# Minibinder variants against a bacterial glyoxalase/bleomycin resistance protein/dioxygenase superfamily protein

Target sequence: MADQFKEQGAFSWLELSTPDLAGSRAFYSRLFGWKTEPWSGAEDYALIKVGSREVGGMTPLRPGQRKPAGWGAYVTVTDVDATAAKAEELGGKVLVPPTEITRVGRFCVIQDPQGAVITAITYRRP

Starting binder: MSAAQEFLREVVRNILRVLESLDEGGDPLAAFHPIFNEYQRIPEFPHTDEDFEQLKAAAREILAESTDQDERDVAQTALDLVEFLERNR

The predicted pose of the binder on its target:
């Protein structure tokens, strides 16, 4: 079982935002031996697999998006609301508030005082 | 329909498509990240007061018309997010 989806503080997922999904899939397949598969419910989302394990994803930058290509990190927390409040107390900023994704979990997006961004997630029922 | 309204409806529609795959036995873990990515488009969209108003209007129209609980949940979440961004711009 994937303890990283339940354990407070564990990195749970890594995700690439890329202007060229096909090119990125080819590059990382050759570099790291990753297999990638389209997710059946979402167009343009590729799951990264190592063996049988899903370890991350790749998604295209949409037309008009201005953020650079890059990897995002996600951390499991037991309480997203408390995490967001604590981040502000510690001098960070909440860029996206505690937000429910119906049936699948809850998240917030935090910027630390140095400007780095990370997403905190509570996953519901594997 | 304005560009902002078309954008919000597209986000909602894309999220609903992923949620429908769960009804077909899909893995909730696999659904989390594509849905998260759709919600993350919202903070990047509005630049003007009118953008915020049009996003809110689209979400409220969905809430006024929809009887589908997933659609209502998604539209309410989008509305709450837009209101947060407006307060903190």
């Amino acid at each position: 079982m994937a303890d990283q989806f339940k354990e407070q503080g564990a990195f749970s997922w890594l995700e690439l935002s890329t202007p060229d999904l096909a090119g990125s899939r080819a590059f990382y397949s050759r570099l790291f031996g990753w297999k990638t598969e389209p997710w059946s419910g979402a167009e343009d989302y590729a799951l990264i697999k190592v063996g049988s394990r899903e370890v991350g994803g790749m998604t295209p930058l949409r037309p008009g998006q201005r953020k650079p290509a890059g990897w995002g990190a996600y951390v499991t927390v037991t309480d997203v609301d408390a995490t967001a409040a604590k981040a502000e107390e510690l001098g960070g900023k909440v860029l996206v508030p505690p937000t429910e994704i119906t049936r699948v979990g809850r998240f917030c997006v935090i910027q630390d005082p140095q400007g780095a961004v990370i997403t905190a997630i509570t996953y519901r029922r594997p | 329909m304005s560009a902002a309204q078309e954008f919000l409806r597209e986000v909602v529609r894309n999220i609903l498509r992923v949620l429908e795959s769960l009804d077909e036995g899909g893995d909730p873990l696999a659904a989390f990240h594509p849905i998260f990515n759709e919600y993350q488009r919202i903070p990047e969209f509005p630049h003007t007061d009118e953008d915020f108003e049009q996003l809110k209007a689209a979400a409220r129209e969905i809430l006024a018309e929809s009887t589908d609980q997933d659609e209502r949940d998604v539209a309410q979440t989008a509305l709450d997010l837009v209101e947060f961004l407006e307060r903190n711009r």

All structures and binding effects described here were predicted by computation, and none was measured in an experiment.

## Helix 2 and its approach from helix 1

D27L, in the binder loop before helix 2, had a strongly negative predicted effect. Binder Asp27 had sat near the like-charged target Glu54, so removing its charge might have seemed helpful, but the mutant could not be placed reliably on the target. An aspartate just before a helix often caps it, which may have mattered more than the repulsion. The starting design remained the current lead.

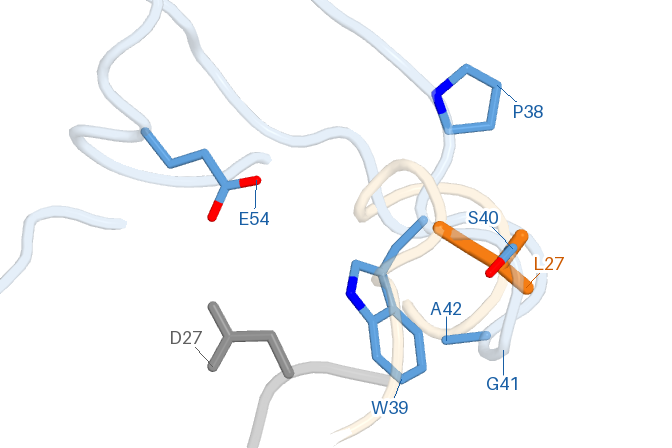
D27L laid onto the earlier design's pose, with the old side chain gray, the new one orange, and target residues including Trp39 and Glu54 blue. Throughout, dashed lines are the polar contacts of just the one model drawn; the text counts only contacts that most of the models share.

The predicted effect of N37M, in the middle of helix 2, was neutral. Methionine gave up the asparagine's hydrogen bond to target Glu15 but rested against both Glu15 and Thr59, perhaps an even trade. The edit was not kept.

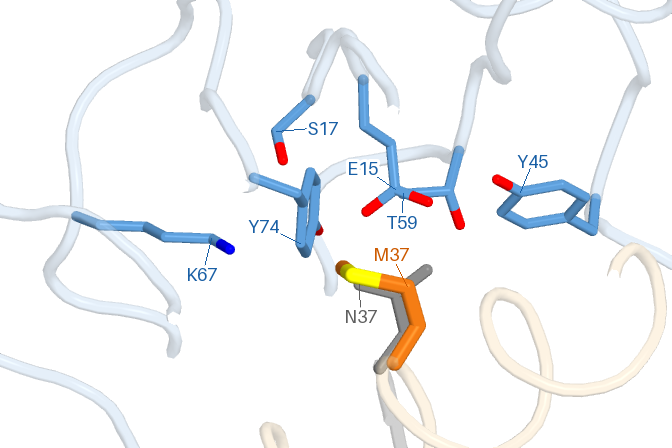
N37M beside target Glu15, Tyr45, Thr59 and Tyr74.

For D23E/E44W, the predicted effect was negative, and the pair was dropped. In helix 1, binder Glu23 preserved the salt bridge to target Arg103. At the end of helix 2, Trp44 lay against target Lys67 in place of a hydrogen bond to Gln65. Binder Leu19 and Asp73 also lost contacts in the target's Thr102–Arg103 loop. Neither edit could be blamed alone.

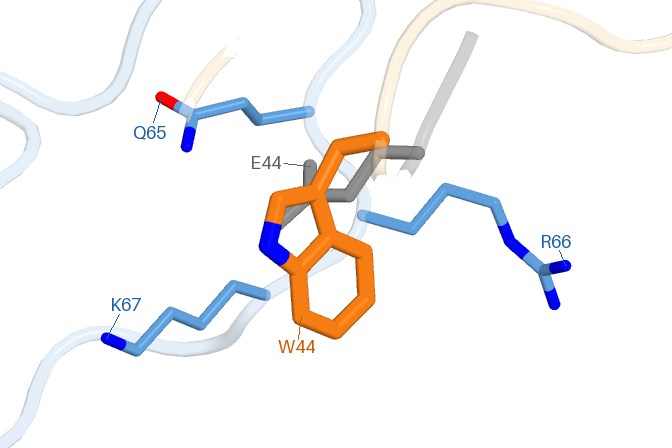
E44W next to target Gln65, Arg66 and Lys67.

P34M, within helix 2, had a positive predicted effect and became the current lead. Methionine touched target Trp39, Ala42 and Tyr45, just as proline had. Elsewhere, binder Leu29 reached target Trp13, while binder Val18 and Leu19 lost contacts. Proline cannot donate a helical backbone hydrogen bond, so its removal may have steadied the helix.

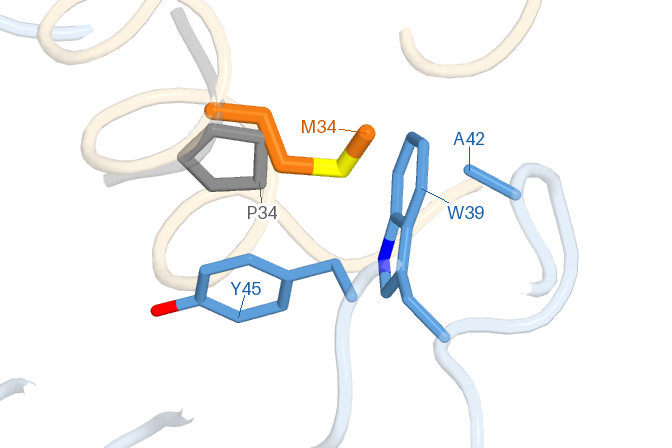
P34M among target Trp39, Ala42 and Tyr45.

I35E/N37L, both in helix 2, gave a large negative predicted effect and was discarded. Binder Glu35 still met target Ile101 and added a hydrogen bond to the Thr102 backbone, while binder Leu37 exchanged the bond to target Glu15 for contact with Tyr45. Since N37M had tolerated losing that bond, a charge beside the nonpolar Ile101 was a plausible cause, although leucine's branched shape could also have contributed.

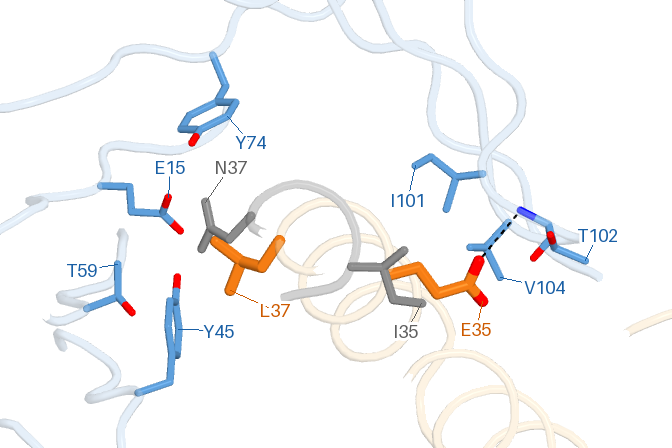
I35E/N37L with target Glu15, Tyr45, Ile101 and Thr102.

With L29I/A30V, at the start of helix 2, the predicted effect was positive. Binder Ile29 retained target Phe5, Trp13 and Tyr123 and extended to Arg125. Binder Val30 added target Tyr45 to its neighbors Trp39 and Leu47. Together they probably filled this aromatic-rich surface better, though their contributions were not separated. Both joined Met34 in the current lead.

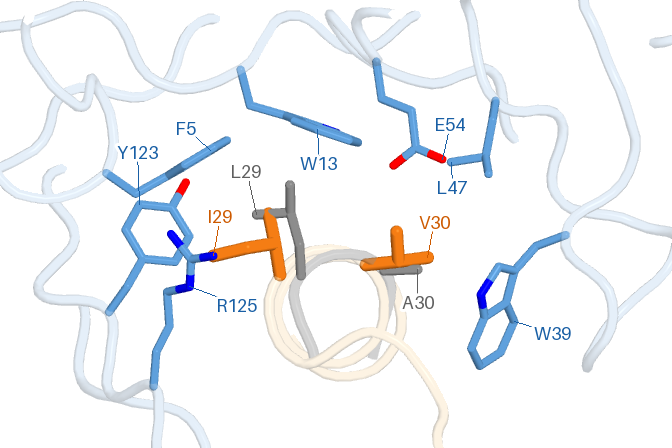
L29I/A30V with target Phe5, Trp13, Trp39, Leu47, Tyr123 and Arg125.

## The rim of the interface

E44D/H47F, at the end of helix 2 and in the following loop, was neutral in its predicted effect and was not adopted. Binder Glu44 had formed a hydrogen bond to target Gln65 and a salt bridge to Lys67, but the shorter aspartate only grazed that loop. Neither side chain at binder position 47 engaged the target steadily. The polar links of Glu44 thus appeared dispensable here.

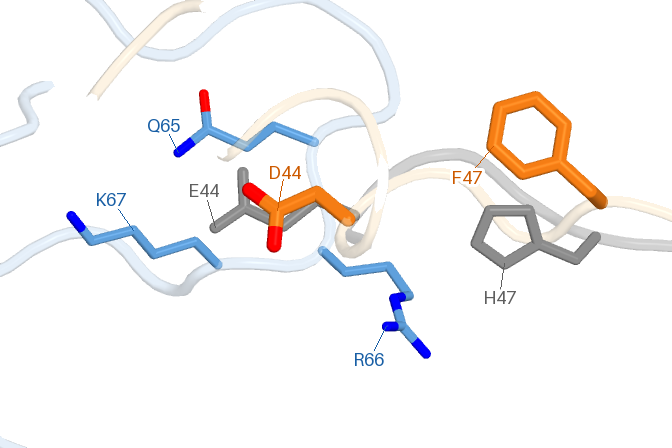
E44D/H47F with target Gln65, Arg66 and Lys67.

F84V, in helix 4, left predicted binding about the same. Phenylalanine had covered target Leu95 and Pro97, whereas valine reached only Pro97, and the salt bridge from binder Glu38 to target Arg62 also disappeared. A large ring seemed unnecessary at this edge, but the current lead kept Phe84.

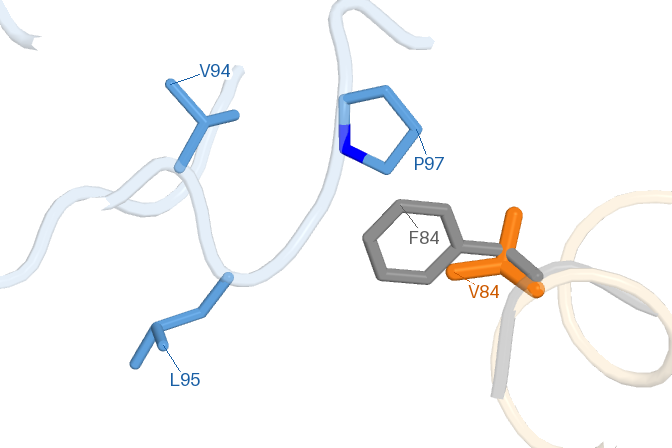
F84V near target Val94, Leu95 and Pro97.

L19E/V30M, spanning helices 1 and 2, had no appreciable predicted effect. Binder Glu19 largely withdrew from target Thr102 and Arg103. Binder Met30 kept the valine's partners and reached target Trp13, which binder Ile29 released. New backbone hydrogen bonds to target Arg66 accompanied the loss of binder Asp70's salt bridge to target Arg103. Gains and losses may have cancelled, and neither edit was retained.

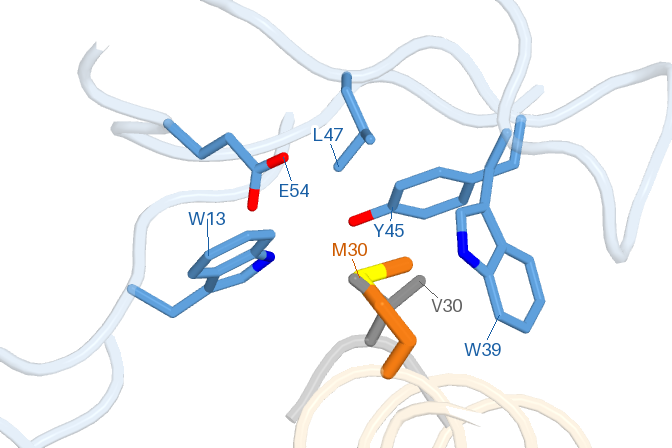
V30M among target Trp13, Trp39, Tyr45 and Leu47.

For P46N, in the loop after helix 2, the predicted effect was neutral. Asparagine settled against target Arg66, which proline had only brushed, while binder Met34 lost touch with target Ala42. The current lead was unchanged.

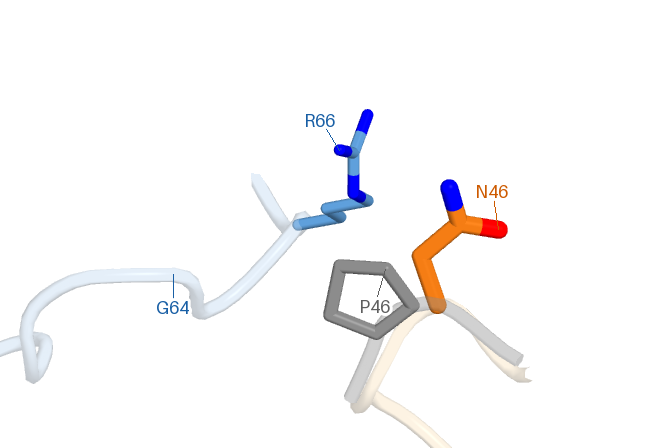
P46N beside target Gly64 and Arg66.

## The target's aromatic surface and Thr102 loop

Trimming the start of helix 2 with I29V had a neutral predicted effect. Valine reached the same target residues, Phe5, Trp13, Tyr123 and Arg125, suggesting that isoleucine's extra carbon added little. Ile29 stayed in the binder.

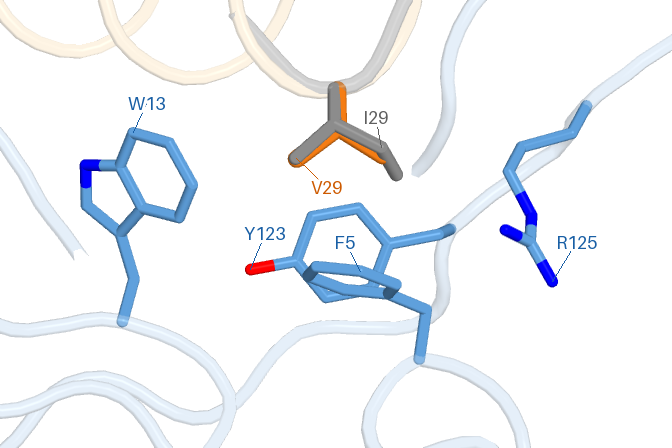
I29V among target Phe5, Trp13, Tyr123 and Arg125.

The predicted effect of M34A, in helix 2, was positive, and this mutant became the current lead. Alanine kept target Trp39 but gave up Ala42 and Tyr45. Elsewhere, binder Glu10 formed a salt bridge with target Arg62, binder Val18 regained target Trp39, and the backbones of binder Glu44 and target Arg66 formed a hydrogen bond. Both methionine and alanine suit a helix better than proline, and the smaller one may also have let the binder seat more favorably.

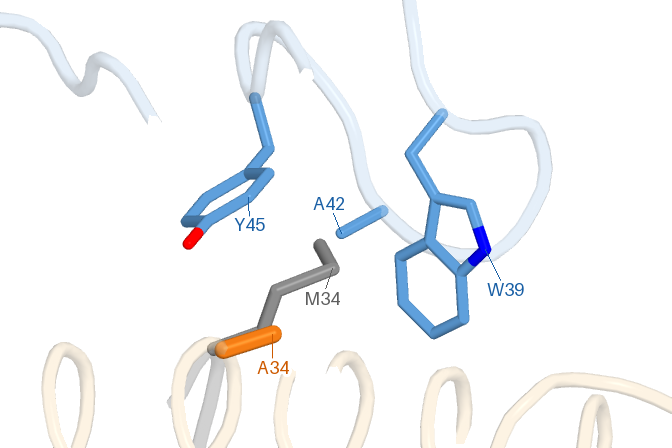
M34A with target Trp39, Ala42 and Tyr45.

Y39H, farther along helix 2, had a negative predicted effect and was set aside. Tyrosine had leaned on target Ile101, while histidine only skimmed Thr99 and Phe107. The newly gained links to target Arg62 and Arg66 were lost as well. The smaller, more polar ring probably covered this nonpolar patch less well.

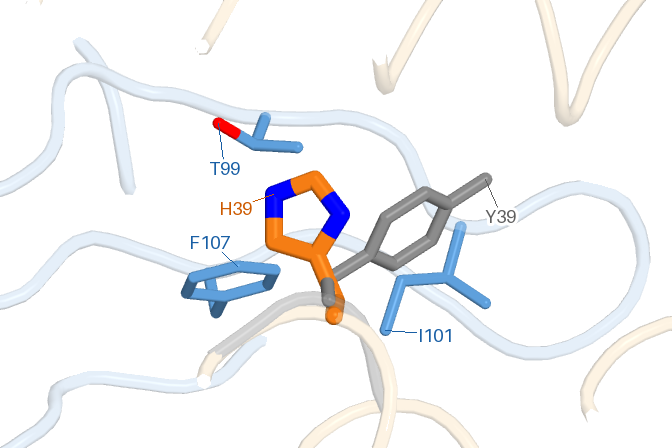
Y39H near target Thr99, Ile101 and Phe107.

L19Y, in helix 1, made essentially no difference to predicted binding. Leucine had touched target Thr102, whereas tyrosine hydrogen-bonded to its backbone and lay along Arg103. Binder Leu22 and Asp73 lost packing against that same loop, possibly offsetting the gain. The current lead kept Leu19.

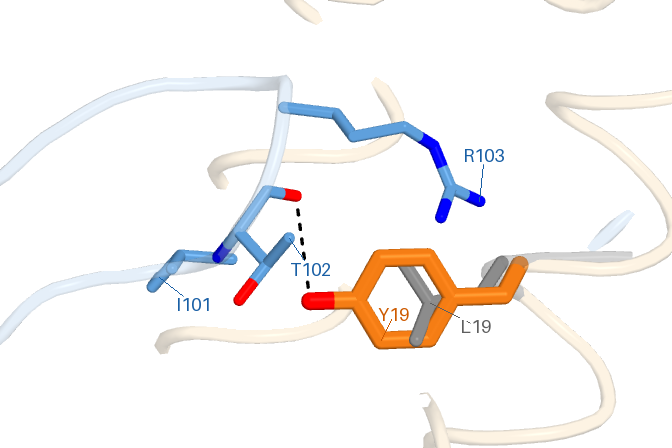
L19Y beside target Ile101, Thr102 and Arg103.

## The target's strands and their margins

D27A/F84R, in the loop before helix 2 and in helix 4, produced a strongly negative predicted effect and was rejected. Binder Ala27 removed the like-charge pairing with target Glu54 and scarcely met Trp39, while binder Arg84 stayed against target Pro97. Links to target Arg62, Gly64 and Arg66 were lost. The result echoed D27L and fitted a structural role for binder Asp27, but a cost from the arginine could not be excluded.

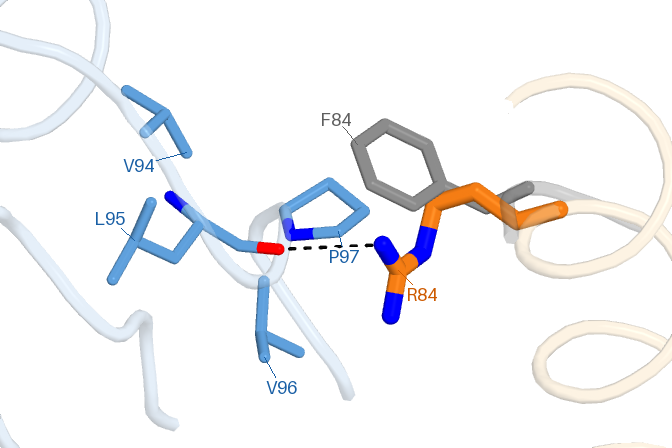
F84R alongside target Val94, Leu95, Val96 and Pro97.

A large negative predicted effect followed F32W/R41Q, both in helix 2. Binder Phe32 had occupied a pocket lined by target Ile101, Val104 through Phe107, Ile121 and Tyr123. Tryptophan lost target Arg106 but added Tyr74 and a hydrogen bond to the Thr122 backbone. Binder Gln41 still touched target Arg62, now without charge repulsion. Despite these apparent gains, binder Glu44 and Phe45 lost contacts, so the larger ring may have shifted the helix. The edits were not tested separately, and neither was kept.

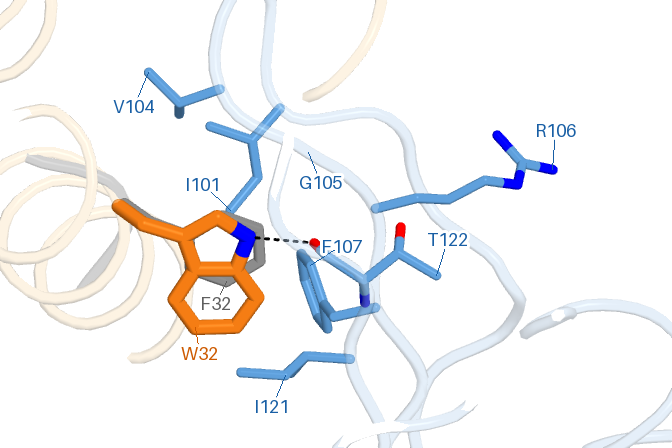
F32W among target Ile101, Val104, Phe107, Ile121 and Thr122.

For D23N/H33E, in helices 1 and 2, the predicted effect was strongly negative. No dependable bound arrangement emerged, leaving only the old contacts to interpret. Binder Asp23 had formed a salt bridge with target Arg103, and binder His33 had nestled among target Trp13, Tyr74 and Tyr123, hydrogen-bonding to the last. Losing the bridge, burying a carboxylate among aromatic rings, or both could have been responsible. The current lead stood.

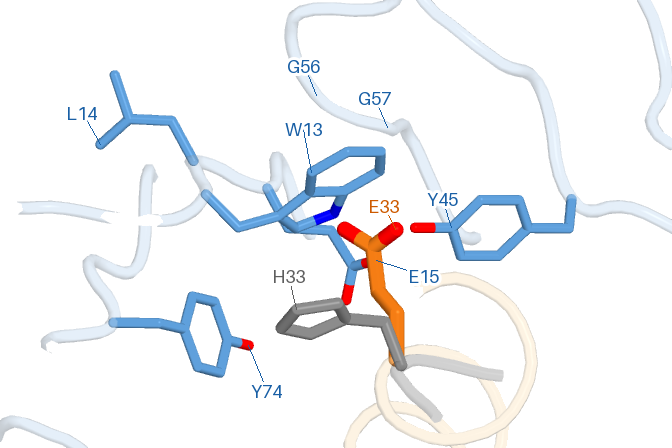
H33E laid onto the earlier design's pose, with target Trp13, Glu15, Tyr45 and Tyr74.

Q40M, in helix 2, was neutral in its predicted effect. Methionine made firmer contact with target Val96 and Val109, which glutamine had hardly reached. The contacts did not explain why this nonpolar match brought no benefit, and the edit was not carried forward.

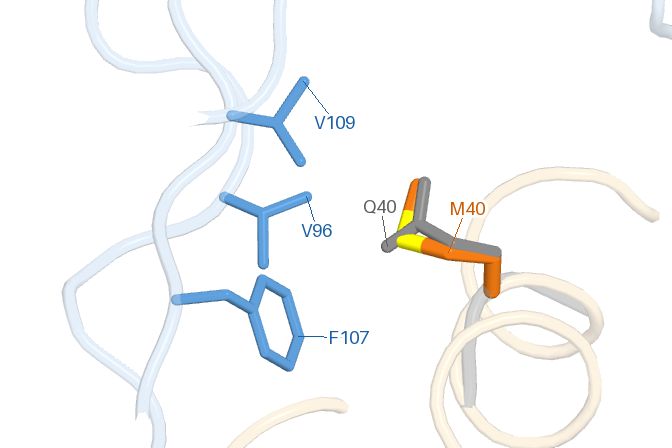
Q40M near target Val96, Phe107 and Val109.

I35Y/F84L, in helices 2 and 4, had a negative predicted effect and was dropped. The new side chains kept their respective target partners, Ile101 and Pro97. Elsewhere, contacts formed with target Trp39 and Thr59, while others with Tyr45, Arg62 and Thr102 were lost. Because F84V had been tolerated, the bulk of binder Tyr35 was the likelier cause, though this was not isolated.

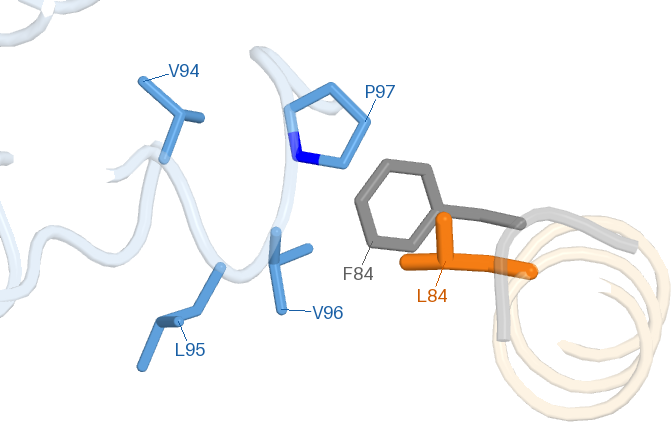
F84L alongside target Val94, Leu95, Val96 and Pro97.

## The whole interface

The best design overall was the M34A mutant, which differed from the start by L29I/A30V/P34A. Its predicted binding was far better than the starting design's, and its interface was modelled with confidence.

Final binder: MSAAQEFLREVVRNILRVLESLDEGGDPIVAFHAIFNEYQRIPEFPHTDEDFEQLKAAAREILAESTDQDERDVAQTALDLVEFLERNR

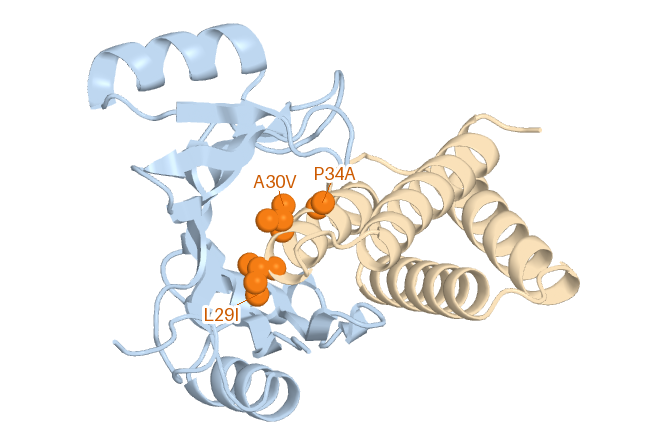
The final complex, with the target pale blue, the binder pale orange, and the side chains changed by L29I/A30V/P34A as orange spheres.

The predictions favored a binder whose helix 2 carried the interface with closely fitting, mostly nonpolar side chains. Binder Phe32 and Phe36 lay on the target strands around Phe107, although Phe36 was never varied, and binder His33 supplied a ring and a hydrogen bond to target Tyr123. Isoleucine or valine at binder position 29, with valine at 30, suited the target surface around Trp13 and Trp39. Binder position 34 did best with small, helix-friendly alanine, and Ile35 and Tyr39 covered target Ile101.

Around that core, the predictions favored keeping binder Asp27 despite its like-charged neighbor, and were consistent with an acid at position 23 facing target Arg103. Binder positions 19, 37, 40, 44, 46 and 84 accepted some substitutions without benefit. Proline at 34, histidine at 39 and leucine at 27 were disfavored. On the less certain evidence of paired edits, so were larger rings at 32 or 35 and negative charge at 33 or 35.